Sequence changes in a minibinder against a DUF192 domain-containing protein

The starting design was a 71-residue minibinder with two helices and three strands, which sat with its third strand along the surface of the target, a DUF192 domain-containing protein from Alphaproteobacteria. All structures and binding effects described here were computed, and none was checked by experiment.

Target sequence: MTDFRGLILGSTRRRSFAWGLAALLGLLPVSYEAHMTPQSAFAGEALSRLTLLSQDGGKDVRHLFQVEIADTDKERLRGLMYRKTLPDDGGMLFDYGEDREVAMWMRNTLIPLDMLFIDKAGVVRHIHENAIPHDETPIASGVPVRAVLELKGGTVAKLGLREGDRVIGALFGDK

Starting binder sequence: MEETEKKVLEILEKNLGPEYEFEFEVEPDEDDPEGGVIIYVKLIKNNFEVSWFAESLEELDELTKKYAKLI

A model of the two together, with the target as the first chain:
């Protein structure tokens, strides 16, 4: 029923684990591949480094972030649900693997989030600021994007981030 | 095919035209003491993809109509 641990495409149903869904979604903090870090990252991955570039008087201003990665369907659907806080320099990068139009929601999300919709070149194509906790109204990218970066609400305004700004990171082909 | 999965398929096919491709998975909601389910859906049309989950067949019907309008 499974191909490579992913969903079976088309209209057919797919089963990951009847037993393991909770274990898969909520991996034990120190389980098989998980590691404890100051930001509670898991699965042996360190947080991914991103540099967000804002503009001040035509000059790039660099902002270093350390974010969690969500790169499976279930990780992306879980997202930041139930998180009570985020670090000021933290967040989650939702990686879709290739450019596509996507939509986000705030189901089970307890804190306001800023959403940056980023294409494969690392260009911010759309920003949704201060998404409302618990609001299940879909927030669409509007254009094809590679990733969505979710940050603590108010971060975009604080840093002066705008559409057209760049995000530097390995996912976007940067060194 | 479980009875719930059959009903999920009926709802998706009813609400989605032939131009849509979808995938779904029904899993027990292990945090629900009443033994409910979680229904994961991925909807694809052309280069647009949207995913969601529903915790009931009624919610699935509502969300499918809502998300189909995005693409």
């Amino acid at each position: 029923m499974t191909d490579f641990r992913g969903l079976i495409l088309g209209s057919t149903r797919r089963r990951s684990f009847a037993w393991g869904l909770a274990a898969l979604l909520g991996l034990l903090p120190v389980s098989y591949e998980a590691h404890m870090t100051p930001q509670s990252a898991f699965a042996g991955e360190a947080l991914s480094r991103l540099t967000l570039l804002s503009q001040d008087g035509g000059k790039d201003v660099r902002h270093l972030f350390q974010v969690e990665i969500a790169d499976t369907d279930k990780e992306r659907l879980r997202g930041l649900m139930y998180r009570k806080t985020l670090p000021d320099d933290g967040g989650m990068l939702f990686d879709y693997g290739e450019d596509r139009e996507v939509a986000m929601w705030m189901r089970n999300t307890l804190i306001p989030l800023d959403m940056l919709f980023i294409d494969k070149a690392g260009v911010v194509r759309h920003i949704h600021e201060n998404a409302i906790p618990h609001d299940e109204t879909p927030i669409a990218s509007g254009v094809p994007v590679r990733a969505v970066l979710e940050l603590k609400g108010g971060t975009v305004a604080k840093l002066g981030l705008r559409e057209g700004d760049r995000v530097i990171g390995a996912l976007f082909g940067d060194k | 095919m479980e009875e719930t999965e059959k009903k999920v398929l009926e709802i998706l096919e009813k609400n989605l035209g032939p131009e849509y491709e979808f995938e779904f998975e029904v899993e027990p909601d292990e945090d629900d003491p009443e033994g409910g389910v979680i229904i994961y859906v991925k909807l694809i049309k052309n280069n647009f993809e949207v995913s969601w989950f529903a915790e009931s067949l009624e919610e699935l019907d509502e969300l499918t109509k809502k998300y189909a309008k995005l693409i």

Binder Asn47 and Glu49 made backbone hydrogen bonds with target Glu101. Further along the third strand, Trp52 and Phe53 met target Trp105, as did Leu63 from the second helix, whose end rested on target Pro138. The first two strands reached a target helix, where binder Glu25 and Glu27 paired with Lys74, binder Lys42 paired with Asp73, and binder Tyr40 lay against Lys74 and Leu77. Each mutant was made from the best design so far and compared with it.

The first mutant, F24N+K42R, had a negative predicted effect. Binder Phe24, in the first strand, had rested against target Arg13, while Lys42, in the second, had formed the salt bridge to target Asp73. Asparagine gives up the aromatic surface, and arginine keeps the charge in a larger group. The mutant could not be placed reliably on the target, and neither change could be blamed alone. The starting design was retained.

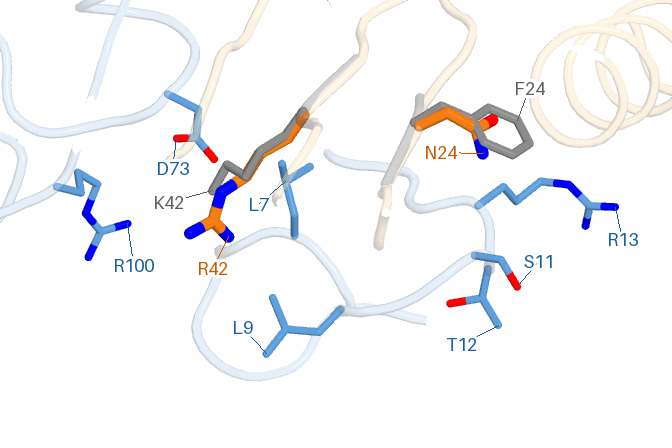
F24N+K42R laid onto the earlier pose near target Arg13 and Asp73, with old side chains in gray, new ones in orange and target residues in blue. Each close-up shows one of several predicted models, with close polar atoms joined by dashes; the discussion ignores those that don't recur across predictions.

For E49L+A54G, the predicted effect was positive. Binder Glu49, in the third strand, had formed a salt bridge with target Arg100 but also lay near the negative charge of target Asp73. Leu49 kept the backbone bond to target Glu101 and packed against target Tyr96 and Arg100, suggesting that nonpolar contact and relief from repulsion outweighed the lost ion pair. Binder residue 54 only grazed target Arg107, whether as alanine or glycine. The binder also shifted, bringing its Val50 against target Ala103. This mutant did not separate the two changes, and both were carried forward.

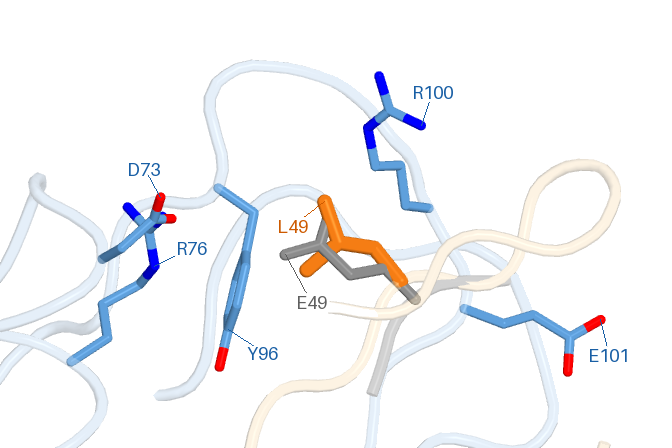
E49L with target Asp73, Arg76, Tyr96, Arg100 and Glu101.

F48W produced a strongly negative predicted effect. Binder Phe48, at the start of the third strand, had lain against target Glu101 and Val102, between the two binder residues that hydrogen-bonded to Glu101. No dependable complex emerged with tryptophan, whose larger ring may not fit where the two backbones run so close together.

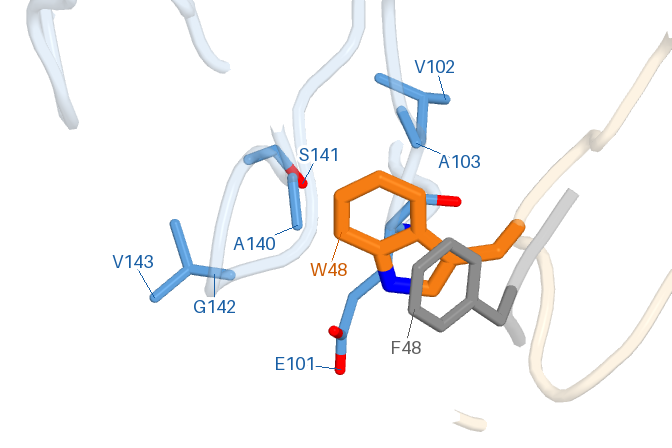
F48W overlaid on the earlier pose beside target Glu101, Val102 and Ala103.

The predicted effect of K42L was also strongly negative. Binder Lys42 had both packed against target Asp73 and paired with its charge. Leucine cannot form that salt bridge, which is a plausible cause of the loss, although the mutant's own contacts remained uncertain.

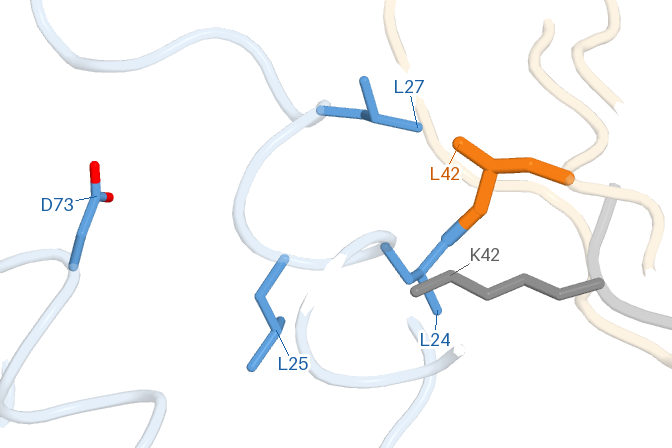
K42L with target Leu24, Leu25, Leu27 and Asp73.

E23L had a large negative predicted effect. Binder Glu23, in the first strand, had made no consistent contact with the target, and the mutant had no well-defined placement. The contacts did not explain this result.

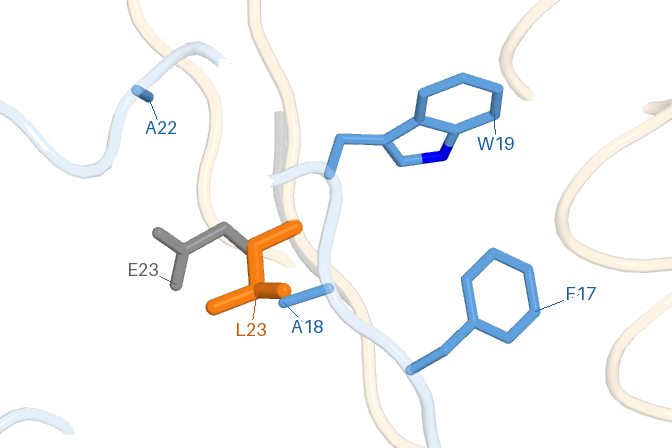
E23L overlaid on the earlier pose near target Phe17, Trp19 and Ala22.

With I44P, the predicted effect was sharply negative. Binder Ile44, in the second strand, had only brushed target Arg100, so little direct contact was at stake, yet the model no longer gave a reliable complex. Proline lacks a backbone amide hydrogen and may have distorted the strand leading into the Asn47 loop.

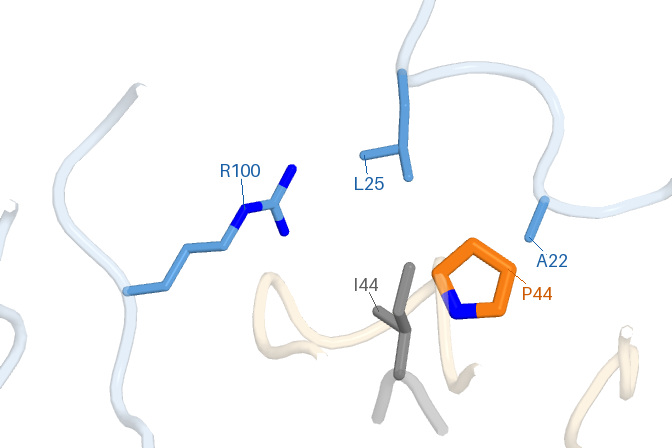
I44P overlaid on the earlier pose near target Ala22, Leu25 and Arg100.

F22V+L63V gave a strongly negative predicted effect. Binder Leu63, in the second helix, had packed against target Trp105, whereas Phe22, in the first strand, had no regular target partner. Both changes shrink hydrophobic side chains and could have loosened the interface or the binder's own core. The mutant's position was unresolved, as was the share due to each change.

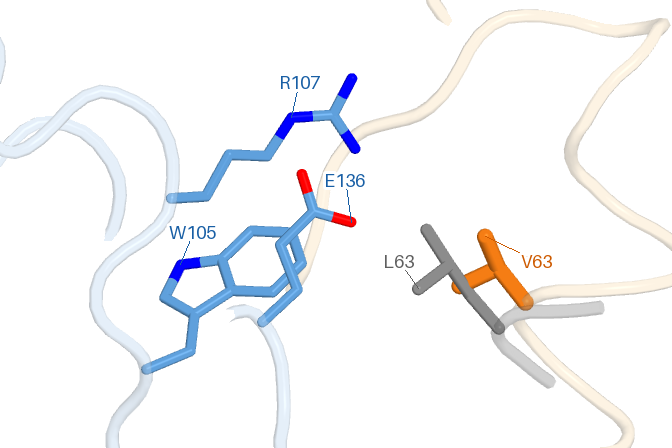
L63V overlaid on the earlier pose beside target Trp105, Arg107 and Glu136.

For L49E+F53P, the predicted effect was large and negative. In the third strand, binder Leu49 had contacted target Tyr96 and Arg100, while Phe53 had touched target Met81, Trp105 and Arg107 and hydrogen-bonded through its backbone to Arg107. No trustworthy arrangement was obtained for the mutant. Proline removes the ring and constrains the backbone, and glutamate restores a charge near target Asp73, so either could have contributed.

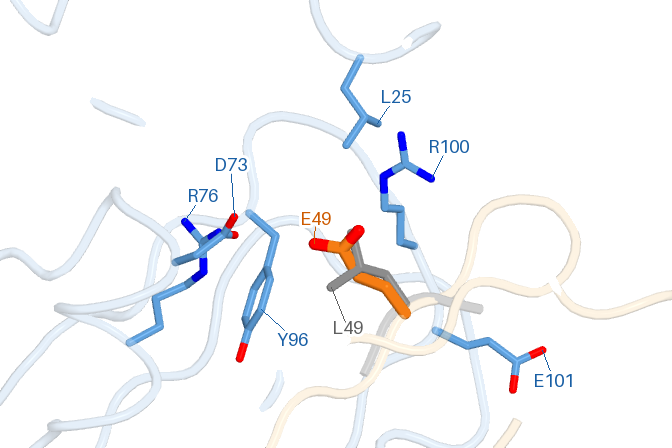
The L49E change of L49E+F53P overlaid on the earlier pose near target Asp73, Arg76, Tyr96 and Arg100.

L49E alone had a strongly negative predicted effect. It removed the leucine that lay against target Tyr96 and Arg100 and left the binding geometry uncertain. Because binder Gly54 was retained, this mutant showed that leucine was favored over glutamate at position 49 in that background, probably for its nonpolar packing. The contacts did not reveal why the starting design, with Ala54, had accommodated the same glutamate.

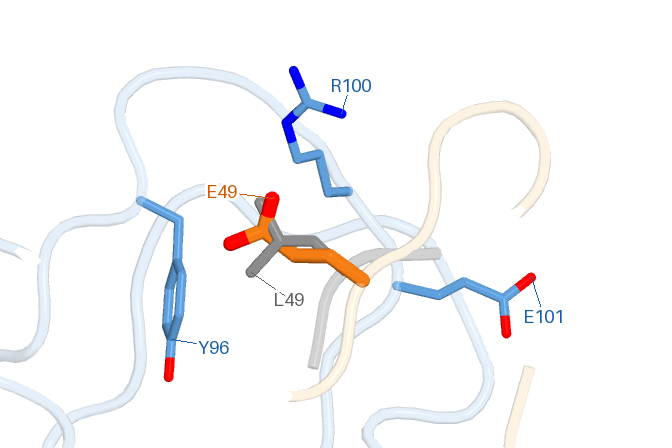
L49E overlaid on the earlier pose beside target Tyr96, Arg100 and Glu101.

E5Y+N47H led to a large negative predicted effect. Binder Asn47, in the loop before the third strand, had hydrogen-bonded to the backbones of target Asp99 and Glu101 and leaned on Arg100. Binder Glu5, in the first helix, had no persistent target contact. A histidine ring might disturb the close fit of the loop, but the mutant could not be positioned with confidence, and a role for the tyrosine could not be excluded.

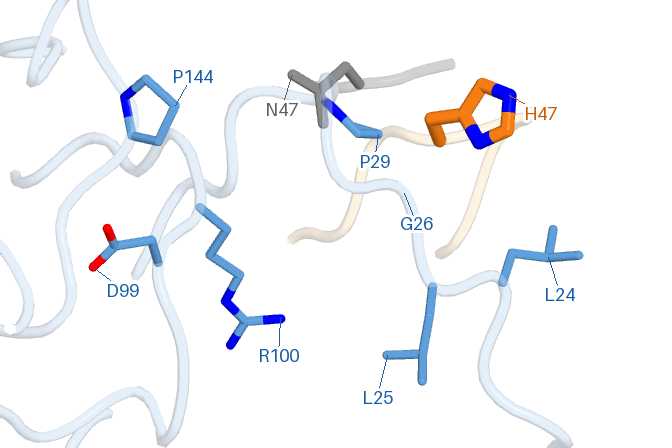
N47H with target Leu25, Asp99, Arg100 and Pro144.

The predicted effect of F24E was strongly negative. In the best design so far, binder Phe24 no longer held a stable target contact, so no lost interaction accounted for the mutant's poorly defined complex. Replacing an aromatic strand residue with a charged one may have disturbed the binder's own packing.

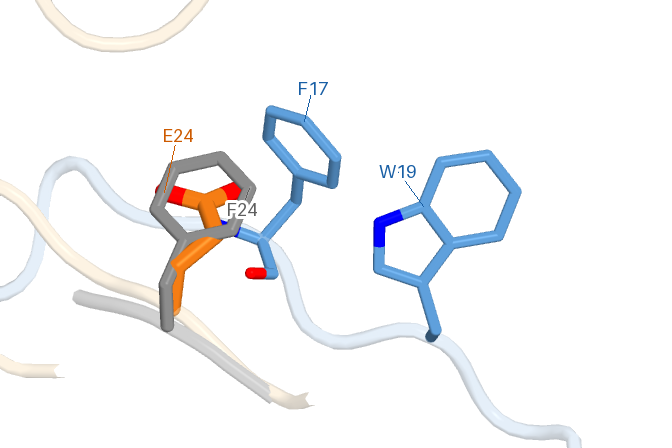
F24E overlaid on the earlier pose near target Phe17 and Trp19.

F48D had a sharply negative predicted effect. Aspartate removed the binder ring that had covered target Glu101 and Val102 and would put a negative charge beside that glutamate. No reliable placement was found. Together with F48W, this suggested that the site suits a nonpolar side chain of about the size of phenylalanine.

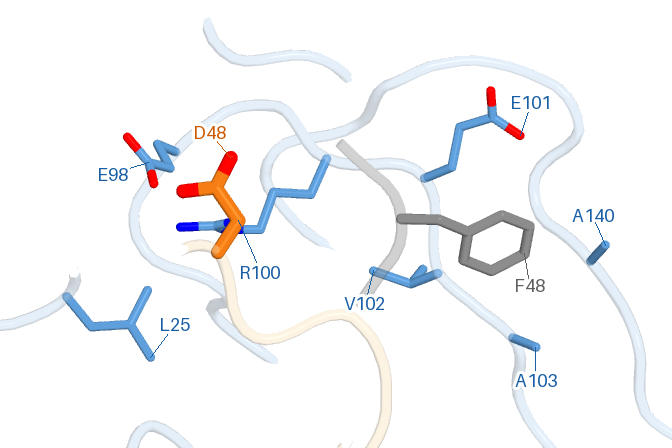
F48D overlaid on the earlier pose among target Glu98, Arg100, Glu101 and Val102.

For E21D, the predicted effect was strongly negative. Binder Glu21, in the first strand, had no lasting contact with the target, and aspartate keeps its charge while being one carbon shorter. The mutant's binding mode was uncertain, and the contacts offered no explanation.

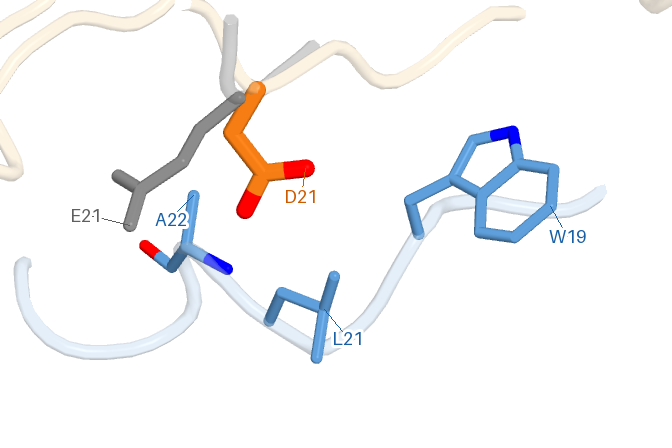
E21D overlaid on the earlier pose near target Trp19, Leu21 and Ala22.

P28I+L49Y produced a large negative predicted effect. Binder Pro28, at the end of the first strand, had no consistent target partner, while Leu49 had fitted against target Tyr96 and Arg100. Tyrosine may have been too bulky or polar there, or losing the proline may have altered the binder's backbone. Without a dependable complex or the separate changes, these possibilities could not be distinguished.

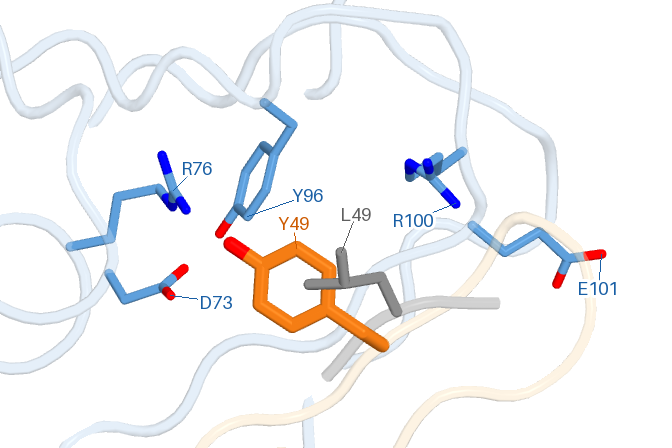
L49Y overlaid on the earlier pose near target Asp73, Arg76, Tyr96 and Arg100.

S51E had a strongly positive predicted effect. Binder Ser51, in the middle of the third strand, had touched target Leu77. Glu51 kept that contact and added a salt bridge to target Arg76, while the binder shifted and its Val50 lost contact with target Ala103. The new carboxylate also lay near target Asp73, but the pairing with Arg76 apparently outweighed that repulsion. The change was kept.

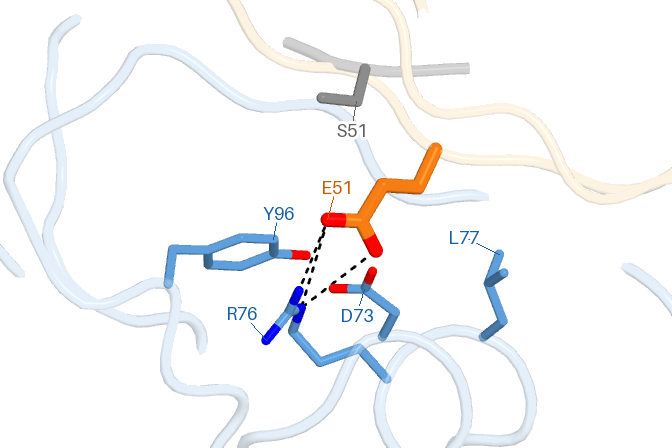
S51E with target Asp73, Arg76, Leu77 and Tyr96.

The best design overall carried E49L+A54G+S51E. Relative to the starting design, the combined predicted effect was strongly positive, and the interface was modeled with confidence.

Final binder sequence: MEETEKKVLEILEKNLGPEYEFEFEVEPDEDDPEGGVIIYVKLIKNNFLVEWFGESLEELDELTKKYAKLI

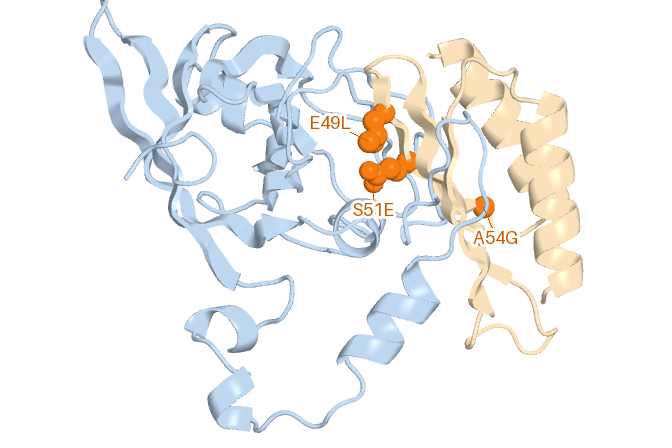
The whole final complex, with the target in pale blue, the binder in pale orange and the side chains changed by E49L+A54G+S51E as orange spheres.

Taken together, the predictions favored a binder whose third strand and preceding loop carry the center of the interface. The preferred pattern was Asn47 against the backbone of target Asp99 and Glu101, phenylalanine at 48 over target Glu101 and Val102, a medium-sized nonpolar residue such as leucine at 49 against target Tyr96 and Arg100, and glutamate at 51 reaching target Arg76. Hydrophobic binder residues Trp52, Phe53 and Leu63 covered target Trp105, although none was changed on its own, and binder Lys66, Tyr67 and Leu70 met target Pro138.

Around this center, the favored model matched charges, with binder Lys42 opposite target Asp73, binder Glu25 and Glu27 opposite Lys74, and binder Glu55 and Glu59 opposite Arg107. It also reached the target's N-terminal region, where binder Glu5 paired with Arg15 and binder Glu13 and Phe22 lay against Arg13. The predictions argued against tryptophan or aspartate at binder position 48, a return to glutamate at 49, leucine at 42 and proline at 44. They also disfavored the changes tried at 21, 23 and 24, so a first-strand residue was not free to vary merely because it lacked a target contact.